Swapping side chains on a minibinder for a universal stress protein

The surface this binder covers, on a universal stress protein family protein, is mainly a helical stretch of aromatic and aliphatic side chains, bordered by polar and charged ones. The binder, 78 residues long, meets it with its third and fourth helices. Every structure and outcome here is computed, and none rests on a measured affinity.

Target sequence: MRYVVGCTEDKRGREAISLALALSRSLAEPTNAELELVHIIPGVPPAEAATRNERVYQEFLQQGAQKWMDRALALVPSSMSARTHIRFAASMAEGLLEAVAVFRANLVVVGAASSGPLRRFTVGSVANALLHSSPVPVALAPSGYLPPREITRITCALGTRAGADSVLEAAVDAAAVRHVPLRLVSLVAMDGEKYRGDRIDAARVHARKTLETAIAGVRNRTIVTADVAQGRSTEAAVEALDWDESEIVLLGSSRLAERSRIFLGSTANKMLRALPVPIVVVPRFYVLVPADAHHGYI

Starting binder: GVTVQDLIDLFNSGASPKYILKKIKELLDENSERKDDAFLRLKKFFRYIEDKFKKGAPESKIREFINALISQLNKYFQ

A model of the two together, with the target as the first chain:
Amino acid sequence: MRYVVGCTEDKRGREAISLALALSRSLAEPTNAELELVHIIPGVPPAEAATRNERVYQEFLQQGAQKWMDRALALVPSSMSARTHIRFAASMAEGLLEAVAVFRANLVVVGAASSGPLRRFTVGSVANALLHSSPVPVALAPSGYLPPREITRITCALGTRAGADSVLEAAVDAAAVRHVPLRLVSLVAMDGEKYRGDRIDAARVHARKTLETAIAGVRNRTIVTADVAQGRSTEAAVEALDWDESEIVLLGSSRLAERSRIFLGSTANKMLRALPVPIVVVPRFYVLVPADAHHGYI
Amino acid sequence: GVTVQDLIDLFNSGASPKYILKKIKELLDENSERKDDAFLRLKKFFRYIEDKFKKGAPESKIREFINALISQLNKYFQ
């Protein structure tokens, strides 16, 4: 498996590396993970600068990036495969997606800003751009994700509609290759509606049925449990779940997504803002991995 | 407050590096609420120039760095 890790020269970069380490160390075969640590300098290489002033500035940025990438590499245990890359692009998101294509990565990992003591995500411009354009899963490290956590459970959030096959398959695989249990969750939220026992009960029954159908398809591949979360809002339903610092949540992309691209729907955006653990958003039709790279999705 | 045009005029007038750096710092401090990556990189470049100046780098080199920083500040504030 090959991870592109967005290594900004700040806390977000360290948090992204920490999440990439957590994801790779938790593999049953950790040596199967290859880390591509990528720092993006906005603009062109110094040799291609249009003016002397731009060249001087780009040289400064390049020298600083080299020093940072040396320190970033030192955060990775010597037992793990890692390489560093300084690349130039018009934006960080564009540069990271170019790196994903060049390295044929399975995953892009970035830090995301979070807000307040609830560790809710505040999605920065880079993470937001990736969440609407990436052809591979995007892993988001919450603020304060240092040091790497041991991953002991994978959680997969499923919508109430059937057909989130890519996220379910990715989650089953992620749990199986790590020898950890999988938790399937479905949310029942009545945003803007009064709670009524009959409506809520019917929604819970439907959500339970959907989860039971999903379990029947995957239970012989990993240990699977199911949970239906309820609240007056999507955020409240997420907060009502019992979250472990040692878990990762997989979310699917909206059915409105461009073919092989990520696009977050309304529910997923609300979940992202409320979740206190790392998040992986999976493209709707995740088929970018060649057959000879069948070492897992994340 | 200090504008980027003031900095351009000071540089072109041949003002001392010490004085120009003082005025650049005033501009950056007046904008201390900005937390975007582009502005933070500009602040890092300013600190780099200050360090080189304190360590006695040649004035021609300091002026080269100052000119590059003013050019980038001009782009940022447009």
């Amino acid at each position: 498996m090959r991870y592109v890790v967005g290594c900004t020269e700040d806390k977000r970069g360290r948090e992204a590396i920490s999440l990439a380490l957590a994801l790779s160390r938790s593999l049953a075969e950790p040596t199967n993970a290859e880390l591509e640590l990528v720092h993006i300098i906005p603009g062109v290489p110094p040799a291609e600068a249009a003016t002397r002033n731009e060249r001087v500035y780009q040289e400064f940025l390049q020298q600083g990036a080299q020093k940072w990438m040396d320190r970033a590499l030192a955060l990775v245990p010597s037992s793990m495969s890692a390489r560093t890359h300084i690349r130039f692009a018009a934006s960080m998101a564009e540069g990271l997606l170019e790196a994903v294509a060049v390295f044929r990565a399975n995953l892009v990992v970035v830090g995301a800003a979070s807000s307040g003591p609830l560790r809710r995500f505040t999605v920065g411009s880079v993470a937001n751009a990736l969440l609407h354009s990436s052809p591979v899963p995007v892993a988001l490290a919450p603020s304060g994700y240092l040091p790497p956590r041991e991953i002991t459970r994978i959680t997969c959030a499923l919508g109430t509609r059937a057909g989130a096959d890519s996220v379910l398959e990715a989650a089953v695989d992620a749990a199986a290759v790590r020898h950890v249990p999988l938790r399937l969750v479905s949310l029942v939220a009545m945003d803007g509606e009064k709670y009524r026992g009959d409506r809520i009960d019917a929604a819970r029954v439907h959500a339970r049925k959907t989860l039971e159908t999903a379990i029947a398809g995957v239970r012989n591949r990993t240990i699977v449990t199911a949970d239906v979360a309820q609240g007056r809002s999507t955020e409240a339903a997420v907060e009502a779940l019992d979250w472990d610092e040692s878990e990762i949540v997989l979310l699917g992309s909206s059915r409105l997504a461009e073919r092989s691209r990520i696009f977050l729907g309304s529910t997923a955006n609300k979940m992202l803002r409320a979740l206190p653990v790392p998040i992986v958003v999976v493209p709707r039709f995740y088929v970018l991995v060649p057959a000879d790279a069948h070492h897992g999705y994340i | 407050g200090v504008t980027v045009q003031d900095l351009i005029d000071l540089f072109n007038s041949g003002a001392s590096p010490k004085y120009i750096l003082k005025k650049i710092k005033e501009l950056l401090d007046e904008n201390s609420e900005r937390k975007d990556d582009a502005f933070l990189r500009l602040k890092k470049f300013f600190r780099y120039i200050e360090d080189k100046f304190k360590k006695g780098a040649p004035e021609s080199k300091i002026r080269e760095f100052i000119n590059a920083l003013i050019s980038q500040l001009n782009k940022y504030f447009q």

At the outset, binder helix 3 reaches target E9, R12, P42, Y57, F60 and L61, while helix 4 lies against target R52, N53, V56 and Y57. Every swap is made in the binder, and each trial is compared with the incumbent, the best design so far.

Trial 1. D51S replaces a helix 3 aspartate that has no steady contact with the target. The variant is predicted to perform worse than the incumbent and is dropped. Serine makes no steady contact either, so the interface offers no explanation. The cause may lie within the binder's own helix.

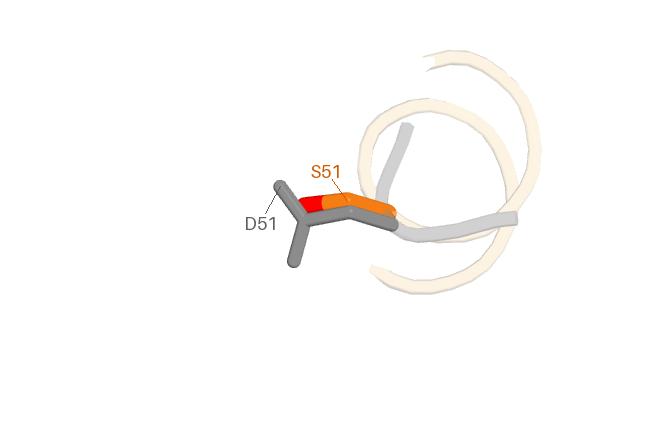
D51S, with no target residue near enough to draw; close-ups show the old side chain in gray, the new in orange and target residues in blue. Dashes in these pictures mark polar contacts in a single prediction; the description keeps to bonds found in a majority of the models.

Trial 2. S71R puts a long, positive side chain on helix 4, where serine rests against target N53. The computed verdict is an impaired binder. Arginine still touches N53 but finds no new partner, and binder K44 loses its hydrogen bond to the backbone of target E9. The extra bulk may be awkward here.

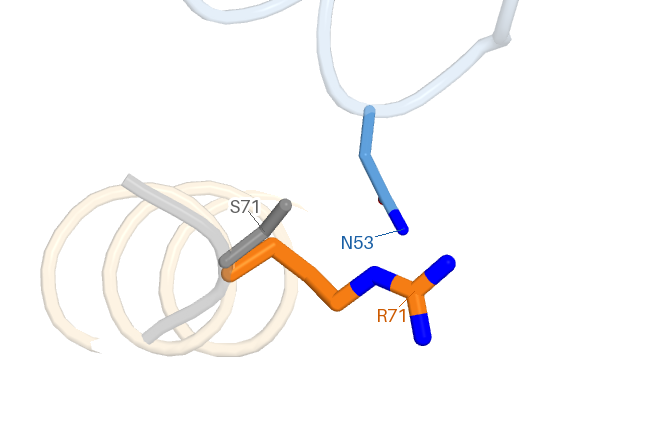
S71R beside target N53.

Trial 3. R41Y changes a helix 3 arginine that lies against target P42 and L61. In the prediction, this seems to hurt binding badly. The variant cannot be placed reliably on the target, so its contacts are unknown. Arginine's flexible stem can serve as a nonpolar surface, and a rigid ring may not fit the same space.

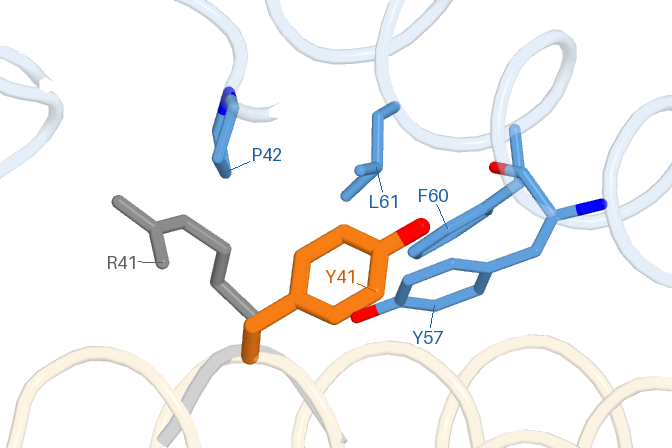
R41Y laid onto the incumbent's pose, with target P42, Y57, F60 and L61.

Trial 4. L42K and N67S come together. The leucine, on helix 3, contacts target Y57, and the asparagine, on helix 4, hydrogen-bonds to target N53. The modelling suggests better binding, and this variant becomes the incumbent. K42 only grazes Y57, while S67 keeps the hydrogen bond with a shorter side chain. Binder K44 now leans on target F60 and loses its bond to the E9 backbone. The faces may settle together more comfortably, but neither swap can be credited alone.

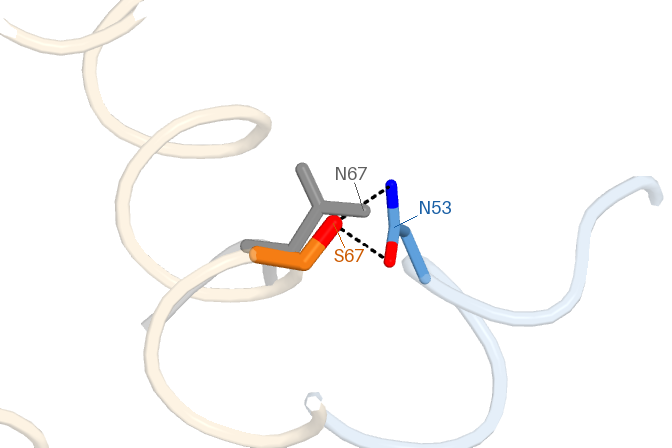
N67S beside target N53.

Trial 5. F45Y adds a hydroxyl to the helix 3 ring that sits against target Y57 and F60, and S71R again replaces the serine beside target N53. The binder is expected to show a large loss in affinity, and no dependable pose emerges. S71R was less damaging alone, though on an earlier incumbent. That casts suspicion on a hydroxyl buried among rings, without proving it responsible.

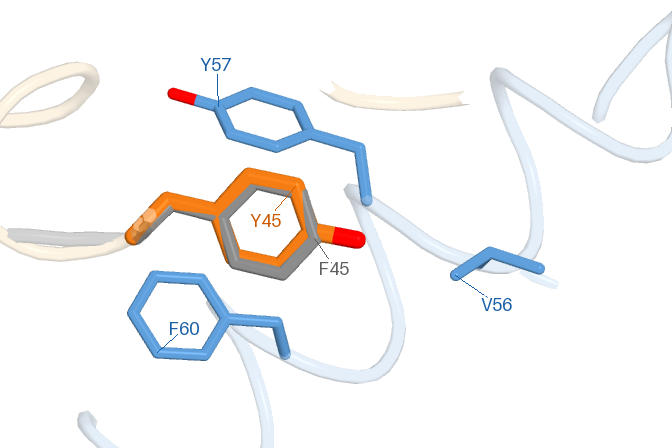
F45Y laid onto the incumbent's pose, with target V56, Y57 and F60.

Trial 6. E64Y replaces a helix 4 glutamate that forms a salt bridge with target R52 and touches target V56. The predicted effect is weaker binding. Tyrosine hydrogen-bonds to R52 and lies against both R52 and V56, yet these contacts apparently do not make up for the negative charge lost beside an arginine.

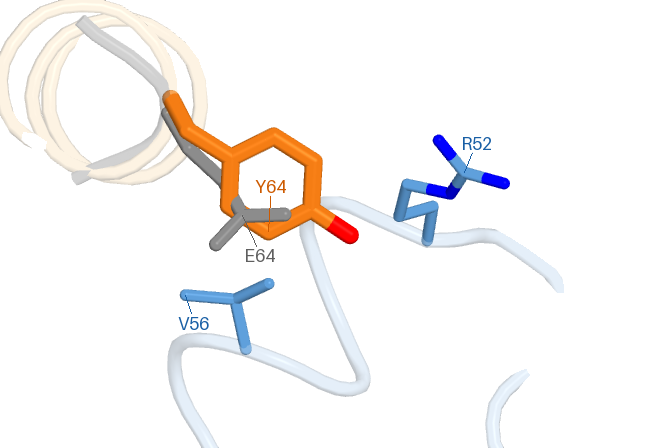
E64Y with target R52 and V56.

Trial 7. K42L restores leucine where lysine skims target Y57, and S67H replaces the serine bonded to target N53. The pair is predicted to perform worse than the incumbent. Leucine regains the fuller contact with Y57, and histidine both bonds to N53 and presses against it. Added contact evidently need not mean a better fit, though either swap could be responsible.

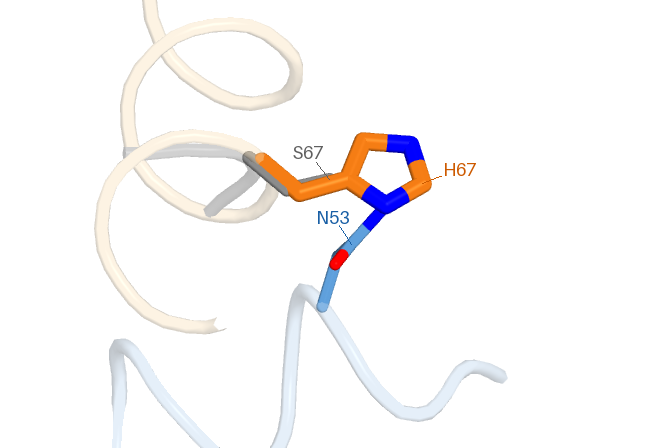
S67H beside target N53.

Trial 8. F45L and Q72A shrink two side chains: the phenylalanine against target Y57 and F60, and a helix 4 glutamine against Y57. The computed verdict is a severely impaired binder. Both replacements keep the same partners, and binder K42 now lies against Y57 and hydrogen-bonds to it. Smaller side chains probably cover the target's rings less completely, but the two effects cannot be separated.

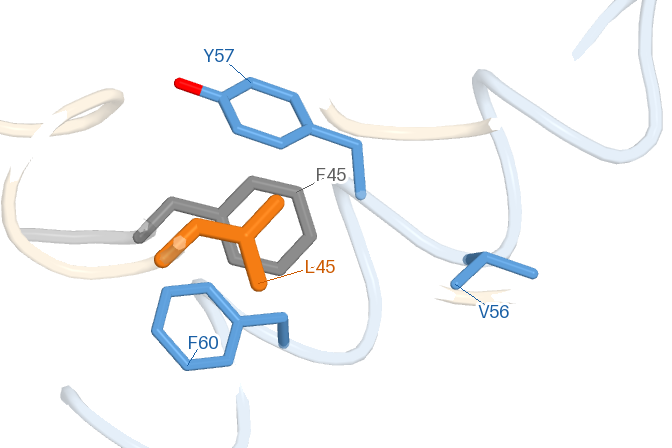
F45L with target V56, Y57 and F60.

Trial 9. Y48L replaces the helix 3 tyrosine resting on target F60, while Q72L replaces the glutamine beside target Y57. Together they seem to hurt predicted binding greatly, leaving no trustworthy pose. Leucine offers neither tyrosine's flat face nor glutamine's polar tip, and either loss might matter.

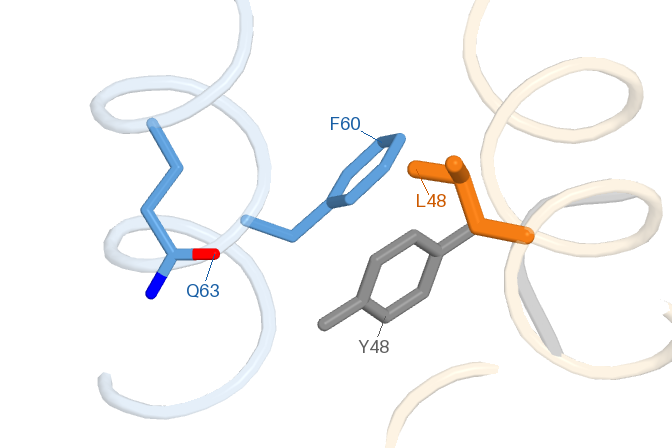
Y48L laid onto the incumbent's pose, with target F60 and Q63.

Trial 10. K44A trims a helix 3 lysine that forms a salt bridge with target E9 and leans on target F60. The calculation suggests better binding, and the swap is carried forward alongside L42K and N67S. Alanine gives up the salt bridge and only brushes F60, so the contacts do not explain the gain. Exposed salt bridges often contribute little, and alanine favors helices and has no long chain to immobilize, which may outweigh the loss.

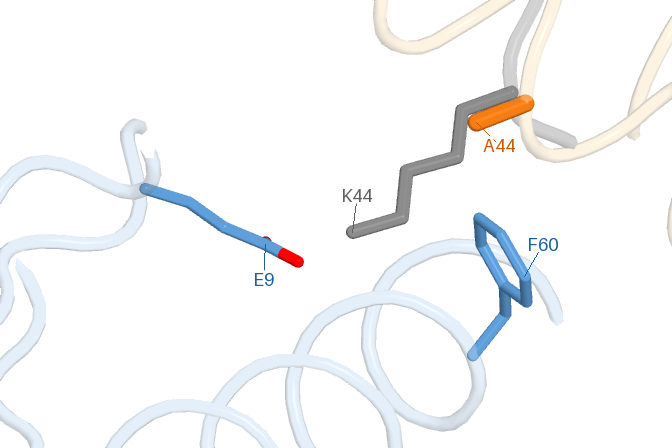
K44A with target E9 and F60.

Trial 11. R41L puts a branched, nonpolar side chain in place of the arginine against target P42 and L61. The binder is expected to lose much of the incumbent's affinity. Leucine misses P42 and makes only glancing contact with target Y57, F60 and L61. Binder Y48 gains a hydrogen bond to target Q63, but binder D37 loses its salt bridge to target R12. Nonpolar character alone seems insufficient without arginine's reach.

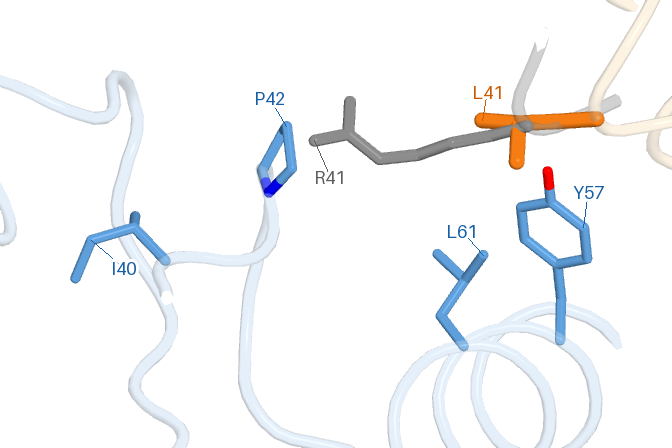
R41L with target I40, P42, Y57 and L61.

Trial 12. R41D shortens the same arginine, beside target P42 and L61, and reverses its charge. Binding is predicted to become far weaker, and the binder's placement is uncertain. Aspartate is a poor match for these nonpolar neighbors. With tyrosine and leucine also faring badly, the position appears to need arginine's length and flexibility, and possibly its charge.

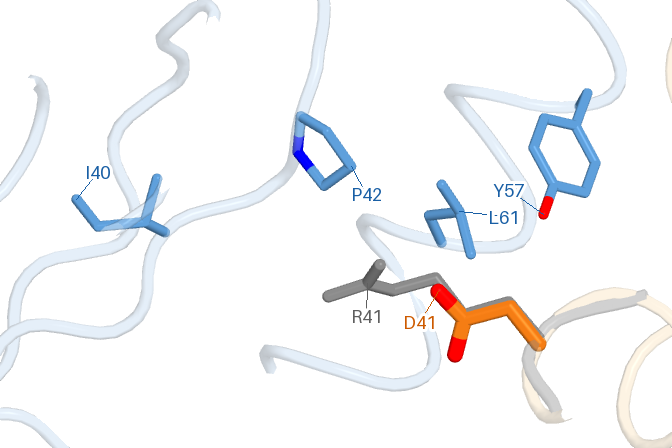
R41D laid onto the incumbent's pose, with target I40, P42, Y57 and L61.

Trial 13. A68S adds a hydroxyl to a helix 4 alanine that nestles against target N53 and V56, its backbone hydrogen-bonded to N53. The variant is predicted to perform far worse than the incumbent, and it has no reliable pose. The helices probably approach so closely here that even a small polar addition lacks room, or cannot replace the water it sheds.

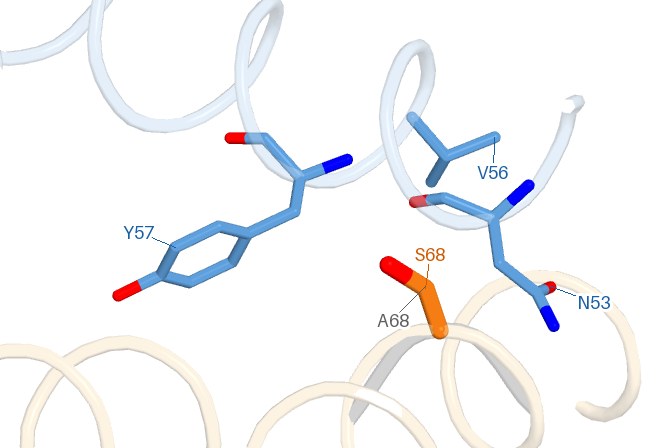
A68S laid onto the incumbent's pose, with target N53, V56 and Y57.

Trial 14. A44M and A68H enlarge two alanines, the first brushing target F60 and the second tucked against target N53 and V56. The computed verdict is a greatly impaired binder, again without a credible pose. Histidine is the likelier cause, since position 68 does not tolerate even serine, but methionine's share is unknown.

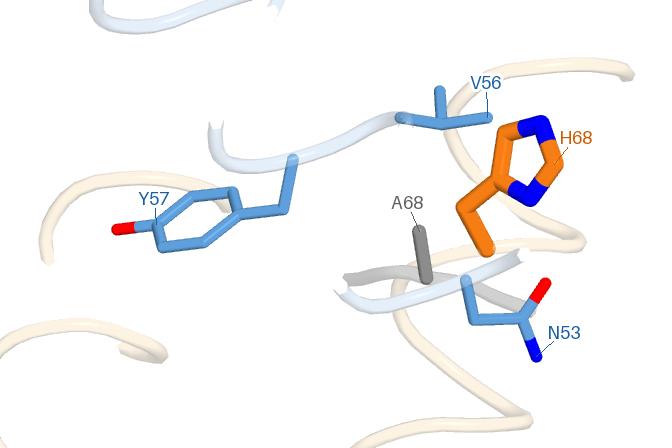
A68H with target N53, V56 and Y57.

Trial 15. S67F places a large, nonpolar ring where serine hydrogen-bonds to target N53. This seems to hurt modelled binding severely. Phenylalanine touches N53 but its ring cannot supply that bond, and binder S71 switches from resting against N53 to hydrogen-bonding with it. Position 67 probably suits a polar side chain, and the histidine variant hints that small size helps too.

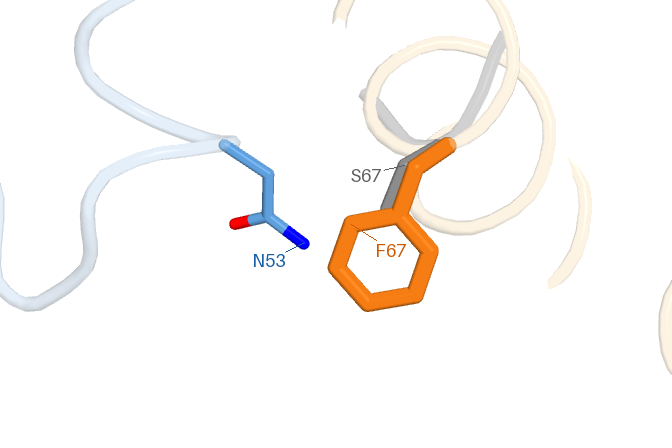
S67F beside target N53.

Trial 16. F65H changes a helix 4 phenylalanine that contacts target V56. The prediction suggests much poorer binding. Histidine still touches V56, but the binder shifts on the target and its D37 loses the salt bridge to target R12. A smaller, more polar ring may be a poor partner for valine, or may support the binder's helices less well.

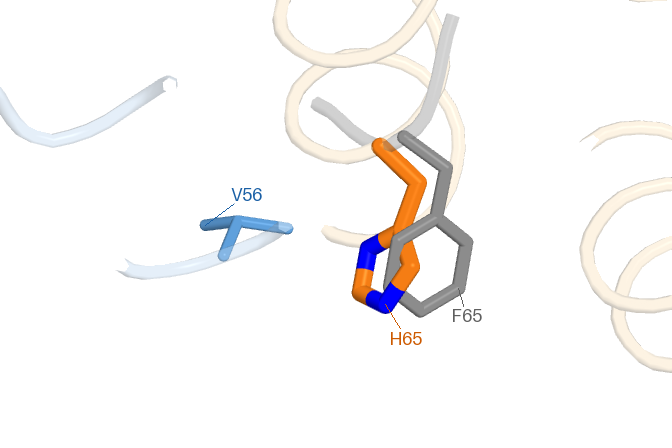
F65H beside target V56.

The best design overall is the one from trial 10, carrying L42K, K44A and N67S. It is predicted to bind far better than the starting design, and its interface is modelled with confidence.

Final binder: GVTVQDLIDLFNSGASPKYILKKIKELLDENSERKDDAFLRKKAFFRYIEDKFKKGAPESKIREFISALISQLNKYFQ

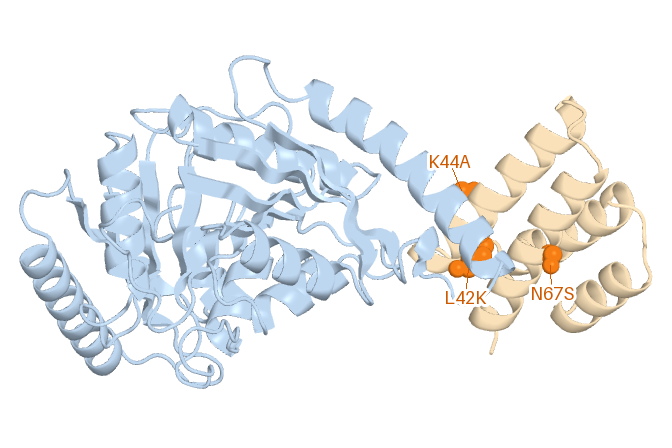
The final complex, with the target in pale blue, the binder in pale orange and the side chains changed from the start as orange spheres.

For this target, the predictions favor a binder that covers its Y57 and F60 with aromatic rings at binder positions 45 and 48, with Q72 alongside, although those positions were changed only in paired swaps. The clearest preferences, each from single swaps, are for a long, flexible arginine at binder 41 against target P42 and L61, a nonpolar ring at 65 against target V56, and a small, nonpolar alanine at 68 against target N53 and V56.

Around target N53, the predictions favor small polar side chains, with binder S67 providing a hydrogen bond and S71 lying close by. Binder D37 pairs with target R12, though it is never swapped. Glutamate is preferred to tyrosine at binder 64, even though the final model retains its contact with target V56 and not its salt bridge to R52. At binder 44, alanine is preferred to a lysine paired with target E9. Binder K42 comes with an improved pair of swaps, and D51 is worth keeping for reasons the contacts do not reveal.

The predictions argue against adding bulk around target N53, making binder 65 or 68 more polar, replacing R41 with a short or rigid side chain, and judging a swap simply by the contacts it adds.